Student: The target is a DUF3168 domain-containing protein from Streptomyces.

Target sequence: MNVTDRLIAALEDAGLAVGDGQPRNKDGPLTGRYVVVRPRQVMRGEGSIGDPNGDRQPELQITSVGPSRRAADQVAEVADRVALGPMPAPDGCAWQQAAVYVTGTATTTEPTTDPTAPEAQTWFRVDVYRYYLTPA

Starting minibinder sequence: SRRRREEIRRVRREMRRVKREFERLAAGPDAGSPASRRRRRELLQEYFDLEDRLHDLLAEAAQ

Structure prediction before any mutation:
């Protein structure tokens, strides 16, 4: 399991509905309160001459979604506690140091495109977390 | 009002009950099972809905 897989599993264990890169999972499209996890660019490249120990600093983006601003913030609070909390290290790695919060967006909305509920709104925010991995 | 205060107390009791059940399942021997995970997801959604209701009731009481 990579770091994305570990975070998804930890978010699911906390009771969140989780999408991997898209607002859907094995049970179909996600609605209501949920999160979507997306990896960002790896901070260090594999095989670099300047990287003698292969340490990596992946960044993961969590989009937290709800039917209101407060709902999206409720979801984000749980996701933040999970993202900064303990979870198993990725396969072949150990944690080099504690995860950190990098940046995030304000909670905002966009109109739904659902023709059966044209007045409904989807609120969301994005938060980015950095992890520190060393080969083990 | 008296009706609003009674509803606030009811919502807080239900939030405590939901949280305790979530924690019991998370600490239980079957925490990794699909059934426990599904139930914990349901409990978290109930807790979120109760938080929303509590917030609205408290906002109304402050007017």
């Amino acid at each position: 399991m990579n770091v994305t897989d570990r975070l998804i599993a930890a978010l699911e264990d906390a009771g969140l509905a989780v999408g991997d890169g898209q607002p859907r999972n094995k049970d179909g499209p996600l609605t209501g309160r949920y999160v979507v996890v997306r990896p960002r660019q790896v901070m260090r490249g594999e095989g670099s001459i300047g990287d003698p120990n292969g340490d990596r600093q992946p960044e993961l983006q969590i989009t937290s979604v709800g039917p209101s601003r407060r709902a999206a913030d409720q979801v984000a609070e749980v996701a933040d506690r999970v993202a900064l909390g303990p979870m198993p290290a990725p396969d072949g790695c150990a944690w080099q140091q504690a995860a950190v919060y990098v940046t995030g967006t304000a909670t905002t909305t966009e109109p739904t495109t659902d023709p059966t509920a044209p007045e409904a709104q989807t609120w969301f925010r994005v938060d980015v977390y950095r992890y520190y991995l060393t080969p083990a | 009002s008296r009706r609003r205060r009674e509803e606030i107390r009811r919502v807080r009791r239900e939030m405590r009950r939901v949280k305790r059940e979530f924690e019991r399942l998370a600490a239980g021997p079957d925490a990794g099972s699909p059934a426990s995970r599904r139930r914990r997801r349901e409990l978290l959604q109930e807790y979120f809905d109760l938080e929303d209701r509590l917030h609205d009731l408290l906002a109304e009481a402050a007017q």

Tutor: Every structure and outcome here is computed, not measured.

Student: What does the first step, R40K+Q45N, do to affinity for the target?

Tutor: It raises predicted affinity, so this becomes the parent sequence, the one further swaps build on. Both positions lie in the binder's second helix. K40 keeps arginine's hydrogen bond to the backbone of target D13, and N45, like the glutamine before it, only grazes target R33. Binder R37 gains packing against target E12, which may help, but neither swap can be credited alone.

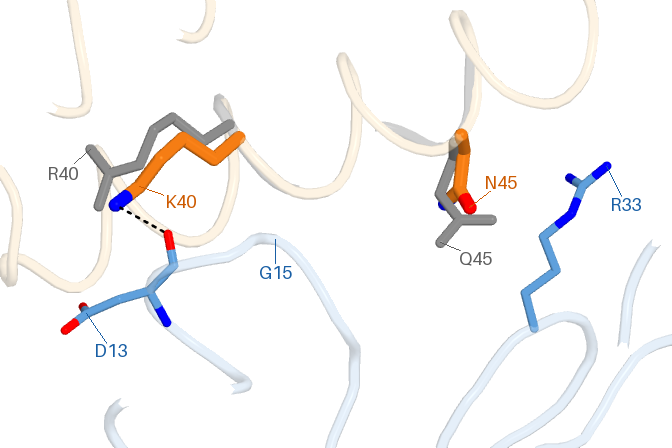
R40K+Q45N near target D13, G15 and R33, with old side chains gray, new ones orange and target residues blue. These views use one predicted model apiece and draw its polar contacts as dashes; only those that persist from model to model count as bonds in the text.

Student: Is F48V+H55W an upgrade over the parent sequence?

Tutor: No, it's a large predicted downgrade. In the parent's second helix, F48 rests against target R33, Q74, V75 and V78, while H55 packs and hydrogen-bonds with target R70. The variant has no reliable placement on the target. Valine may be too short, or tryptophan too bulky.

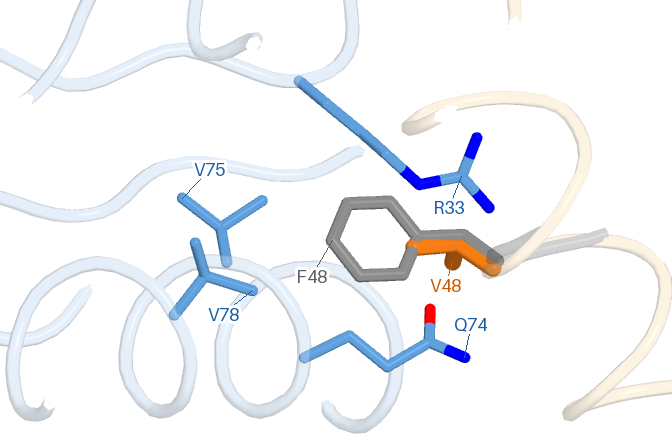
F48V overlaid on the parent's pose, with target R33, Q74, V75 and V78.

Student: Does K40Y+D49Y leave binding intact?

Tutor: No, it severely impairs predicted binding, and no trustworthy complex emerges. The parent's K40 hydrogen-bonds to the backbone of target D13, and its D49 forms a salt bridge with target R33. Tyrosines remove both charges, which plausibly complement those target residues.

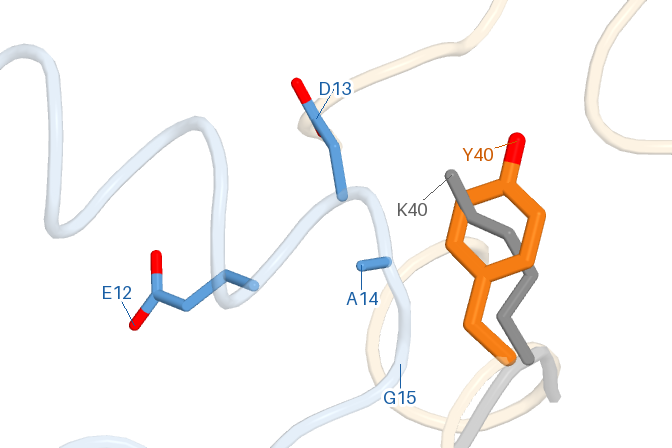
K40Y overlaid on the parent's pose, with target E12, D13, A14 and G15.

Student: Could E51N+D52Y cost the binder some of its grip?

Tutor: Yes, the modelled grip loosens sharply, leaving the binder's position uncertain. In the parent, E51 and D52 both hydrogen-bond to target Q74, and D52 also pairs with target R33 and R70. Removing two acids near those arginines may hurt, as may adding a large ring.

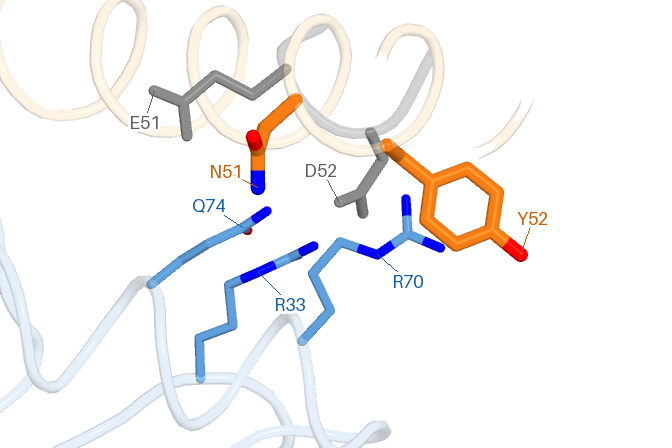
E51N+D52Y with target R33, R70 and Q74.

Student: What happens to affinity with A31H+E51T?

Tutor: It is predicted to fall. Binder loop position 31 only brushes target D13 with either side chain. The shorter T51 loses glutamate's hydrogen bond to target Q74, and the backbone hydrogen bond between binder F48 and Q74 goes too. That points toward E51T, without isolating it.

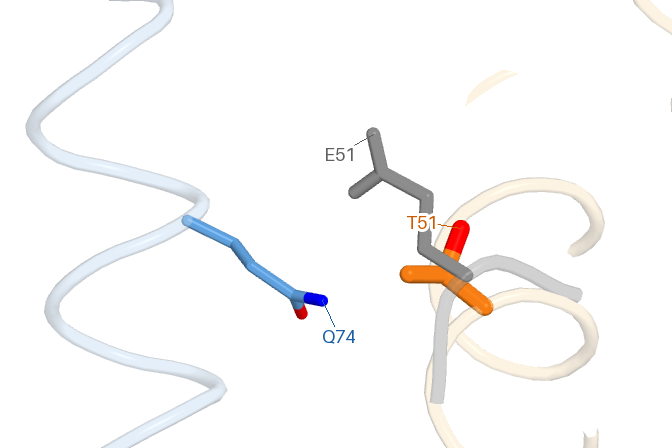
E51T beside target Q74.

Student: Is R37K+R41A an upgrade?

Tutor: No, it's a predicted downgrade. Early in the binder's second helix, R37 packs against target E12 and forms salt bridges with E12 and D13; K37 keeps only the D13 bridge. Binder R41 lies across target G15 and A17, whereas alanine scarcely reaches G15. Either loss could matter.

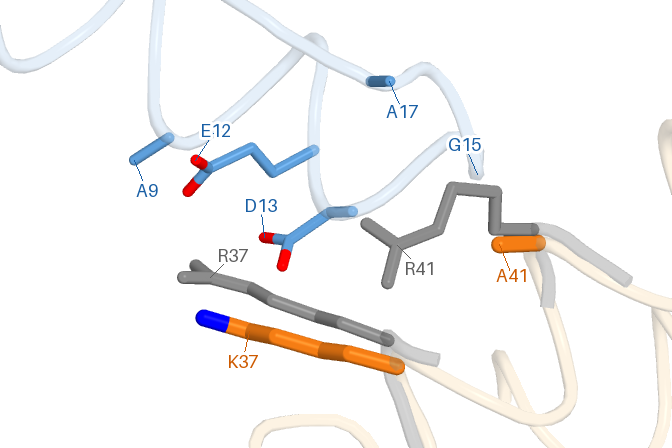
R37K+R41A with target E12, D13, G15 and A17.

Student: Does binding hold up under R37K+F48L?

Tutor: Yes, predicted binding improves, and this is the new parent sequence. K37 keeps a salt bridge only to target E12. L48 retains the packing against target R33 and Q74 and the backbone hydrogen bond to Q74, but gives up V75 and V78. Binder D52 also loses its links to target R33 and Q74. These losses don't explain the gain, though they suggest position 48 can do without a ring.

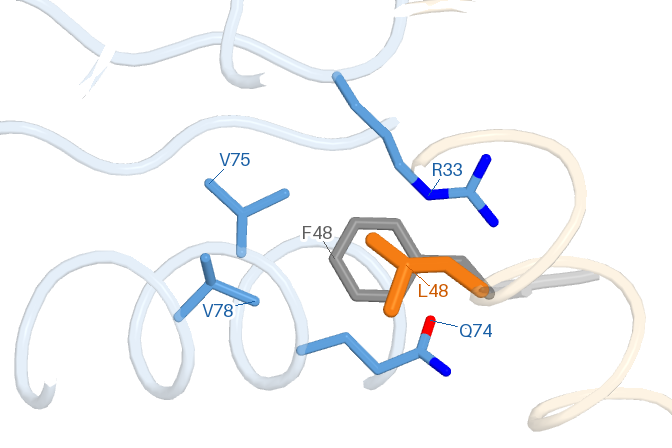
F48L with target R33, Q74, V75 and V78.

Student: Could F22I+H55D loosen the grip?

Tutor: Yes, the predicted loss is large. F22, in the binder's first helix, sits against target A14, which isoleucine hardly reaches. D55 trades histidine's packing and hydrogen bond with target R70 for a salt bridge. The new charge pair apparently cannot make up for what the two rings provide.

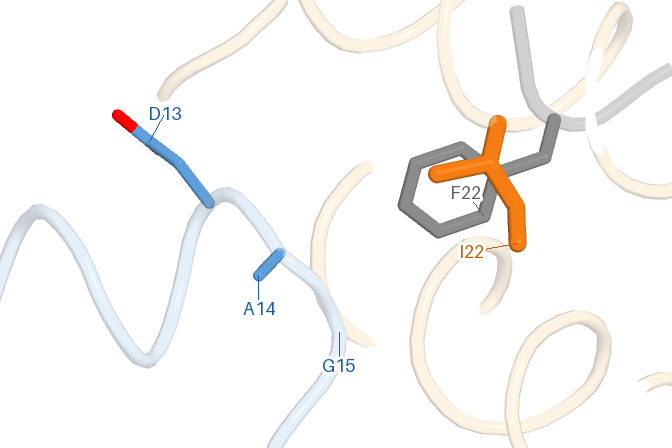
F22I with target D13, A14 and G15.

Student: What does S36G do to affinity?

Tutor: It raises computed affinity and joins the parent sequence. Neither serine nor glycine at this position, early in the binder's second helix, makes a lasting contact with the target. The gain belongs to this one swap, but the contacts don't explain it, particularly as binder K40 loses its hydrogen bond to the backbone of target D13.

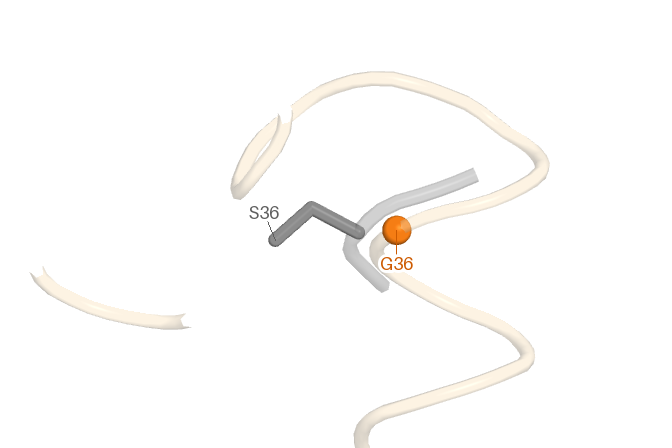
S36G, with no target residue near enough to be drawn.

Student: Is L44M+N45E an upgrade over that parent?

Tutor: No, it's a modelled downgrade. Binder L44 nestles against target G15, L16 and V78, and methionine loses the L16 contact. E45 gains packing and a salt bridge with target R33, which asparagine only skims. Leucine's branched shape may suit that nonpolar patch better, or the added acid may carry a cost of its own.

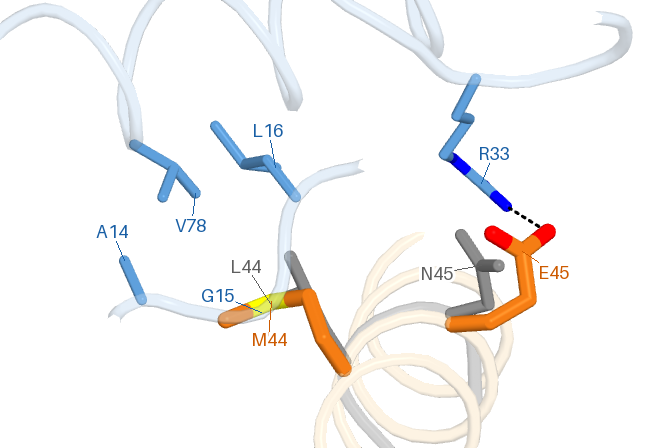
L44M+N45E with target G15, L16, R33 and V78.

Student: Does G28A+R41L leave binding intact?

Tutor: No, predicted binding suffers badly, with no dependable bound arrangement. The parent's G28 sits in a loop without sustained target contact, and its R41 packs against target L16 and A17. Alanine might restrict the loop, or leucine might be a poor substitute for a long side chain with a polar tip.

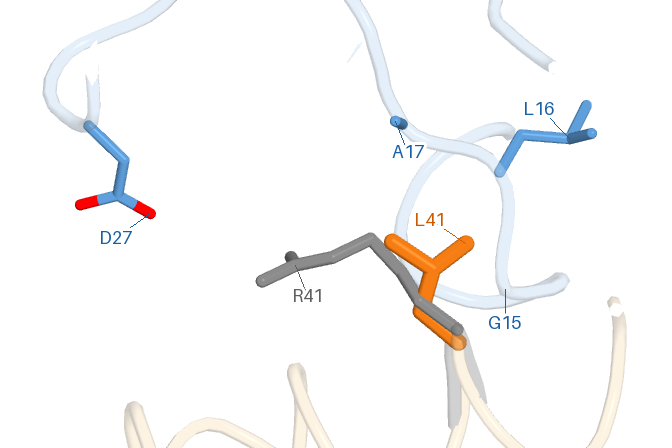
R41L overlaid on the parent's pose, with target G15, L16, A17 and D27.

Student: Could F22Y+D52S cost some grip?

Tutor: Yes, the expected grip loosens. Y22 still packs against target A14 and adds a hydrogen bond to its backbone, but loses target G15. S52 replaces the salt bridge to target R70 with a hydrogen bond. Meanwhile, binder R41 moves from target L16 and A17 to G15, and binder K40 regains its bond to the target D13 backbone. The extra hydrogen bonds seem not to repay the lost packing and charge pairing.

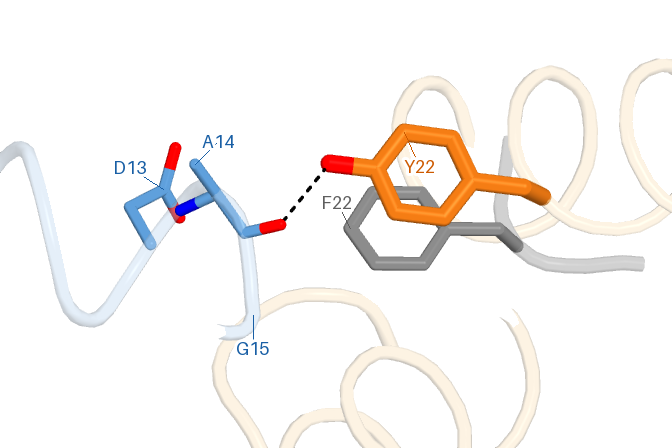
F22Y with target D13, A14 and G15.

Student: How does D49E+D52E affect affinity?

Tutor: It greatly reduces predicted affinity. E49 preserves the salt bridge to target R33. E52 switches its bridge from target R70 to R33, packs against R70 and hydrogen-bonds to target S68. These contacts don't account for so large a drop, but keeping the charges while lengthening the side chains is evidently not enough.

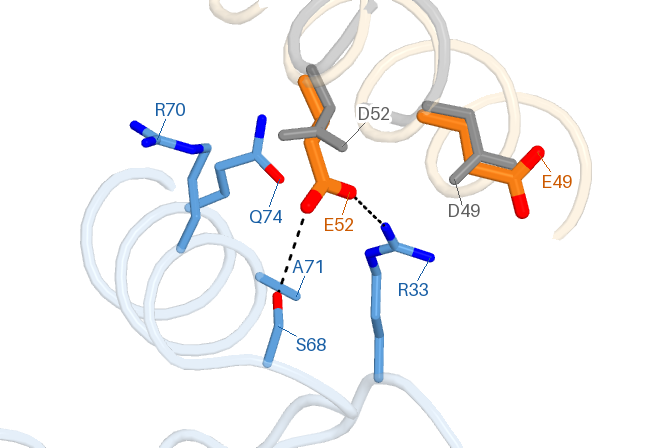
D49E+D52E with target R33, S68, R70 and Q74.

Student: Is R41Q+D52L an upgrade?

Tutor: Yes, it's a predicted upgrade and becomes the parent sequence. Q41 keeps contact with target A17 but releases L16. L52 exchanges the salt bridge to target R70 for packing against R70 and Q74, and binder D56 loses its own R70 bridge. Arginine and glutamine have nonpolar stems that leucine can lean on, which may explain the gain, though R41Q could also contribute.

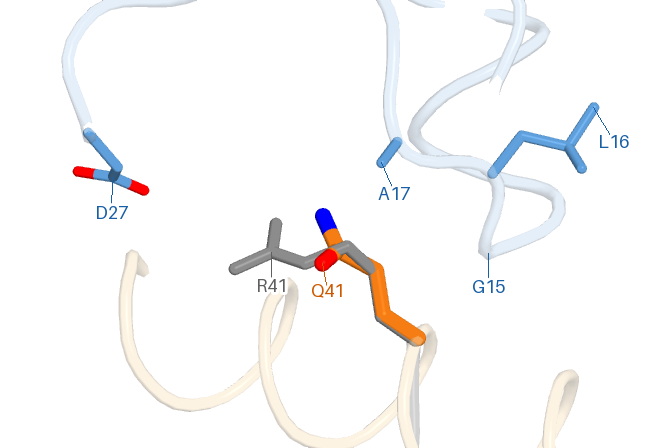
R41Q with target G15, L16, A17 and D27.

Student: Does D49F leave binding intact?

Tutor: No, it heavily impairs modelled binding, and the binder finds no convincing position. Phenylalanine cannot replace the salt bridge from D49 to target R33. Because this swap stands alone, the damage traces to position 49, whether through lost charge, added bulk or both.

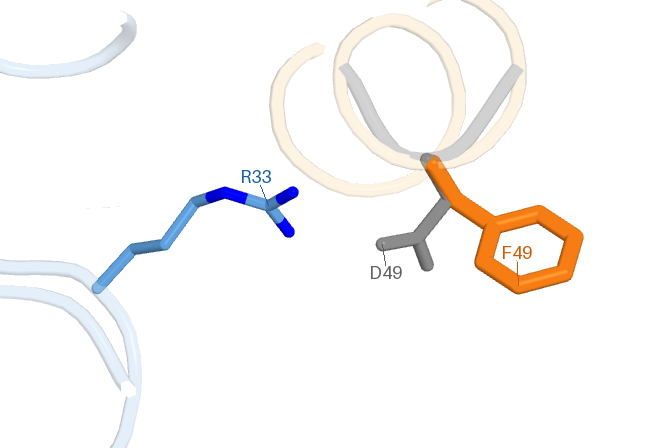
D49F overlaid on the parent's pose, with target R33.

Student: Could L48G+D49N weaken the grip?

Tutor: Yes, the predicted grip weakens drastically, with no credible complex to inspect. Glycine removes the side chain that packs against target R33 and Q74, and it tends to destabilize helices. Asparagine keeps roughly aspartate's size but lacks the charge that pairs with R33. Both could contribute.

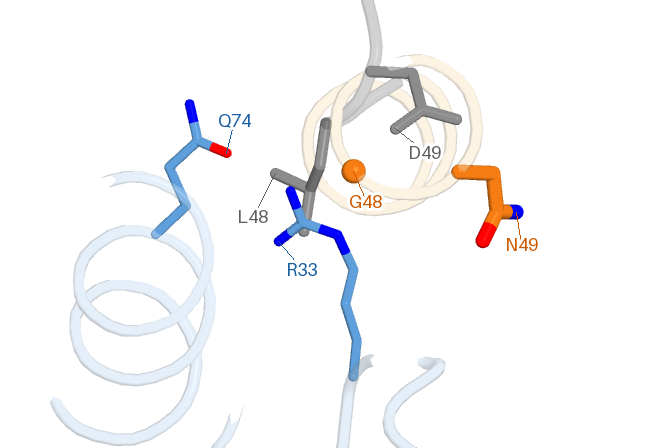
L48G+D49N with target R33 and Q74.

Student: What does Q41R+N45E do to affinity?

Tutor: It cuts computed affinity steeply, and the binder shifts on the target. Where Q41 packs against target A17, arginine only grazes G15 and A17. E45, like asparagine, hardly meets target R33. Binder F22 loses target G15, binder K37 its bridge to target E12, and binder L44 its contact with target V78. The cost seems to spread well beyond the swapped positions.

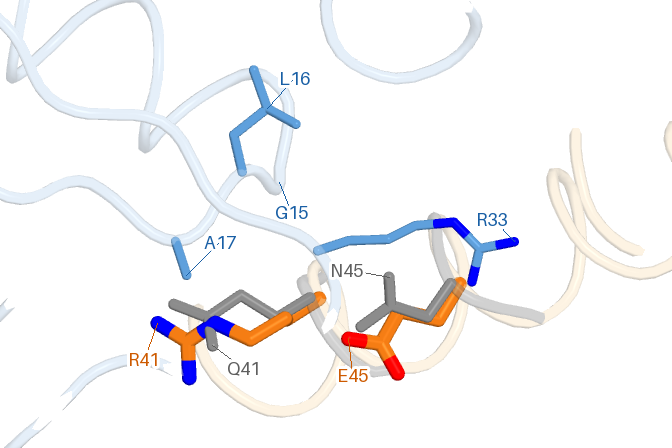
Q41R+N45E with target G15, L16, A17 and R33.

Student: Is F22I+N45W an upgrade over the parent sequence?

Tutor: No, it's a major predicted downgrade, and the binding geometry is unresolved. Isoleucine removes the ring that covers target A14 and G15. Tryptophan puts a large group where N45 only brushes target R33, and might crowd that area.

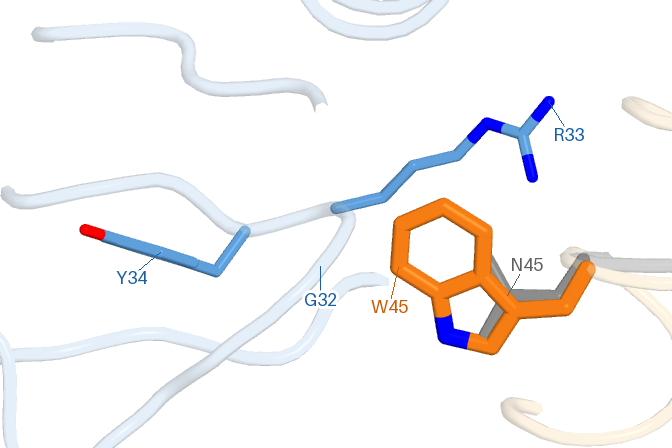
N45W overlaid on the parent's pose, with target G32, R33 and Y34.

Student: Does binding hold up under D49T+L52F?

Tutor: No, predicted binding is far poorer, with no reliable placement. Threonine cannot make aspartate's salt bridge to target R33, and phenylalanine may be too large where L52 meets target R70 and Q74. Since changing binder D49 alone can be so damaging, the ring cannot be judged separately.

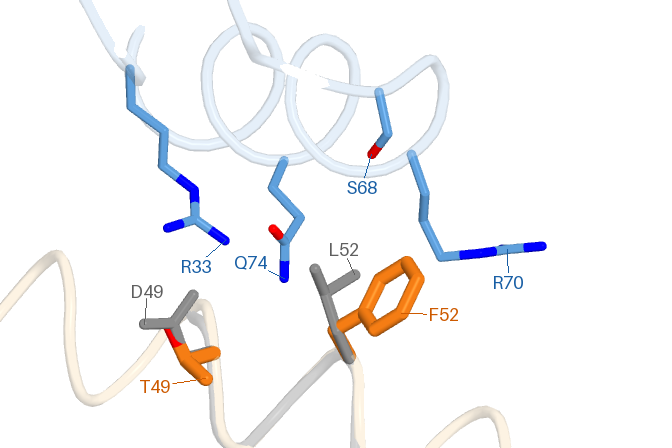
D49T+L52F overlaid on the parent's pose, with target R33, S68, R70 and Q74.

Student: Which design comes out best overall?

Tutor: The one carrying S36G+R37K+R40K+R41Q+Q45N+F48L+D52L. It is predicted to bind far better than the starting design, and its interface is modelled with confidence.

Final sequence: SRRRREEIRRVRREMRRVKREFERLAAGPDAGSPAGKRRKQELLNEYLDLELRLHDLLAEAAQ

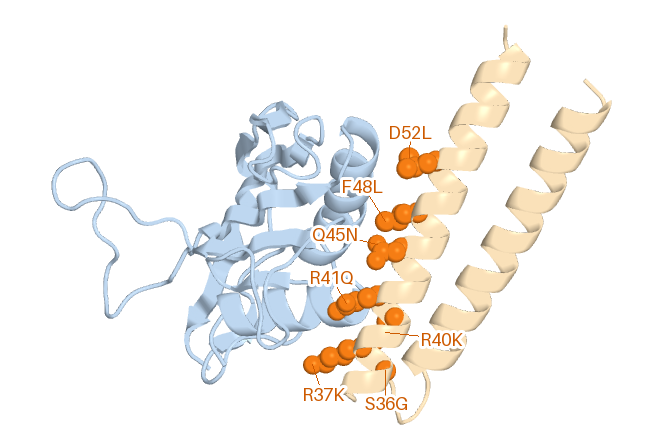
The whole final complex, with the target pale blue, the binder pale orange and side chains that differ from the start as orange spheres.

Student: So what does this target want from a binder?

Tutor: The predictions favor a helix with medium-sized nonpolar side chains among well-placed polar ones. Binder L44 covers target G15, L16 and V78, L48 lies against target R33 and Q74, and L52 against target R70 and Q74. From the binder's other helix, F22 adds a ring over target A14 and G15.

Around that packing, they favor positive charges at binder 37 and 40. In the final model these lysines form salt bridges with target E12 and D13 respectively, and K40 again bonds to the D13 backbone. Binder D49 supplies a short acid for target R33, E51 a hydrogen bond to target Q74, and H55 both packing and a hydrogen bond to target R70. Binder Q41 rests on target A17, and glycine is preferred to serine at binder 36 for reasons the contacts don't reveal.

The clearest thing to avoid is replacing binder D49: every variant that does so fares far worse, even with glutamate. The predictions also lean against valine or glycine at binder 48, aromatic rings at 52, glutamate or tryptophan at 45, alanine or leucine at 41, and the tested replacements of F22, L44, E51 and H55. Those warnings are less certain, because each comes from paired swaps.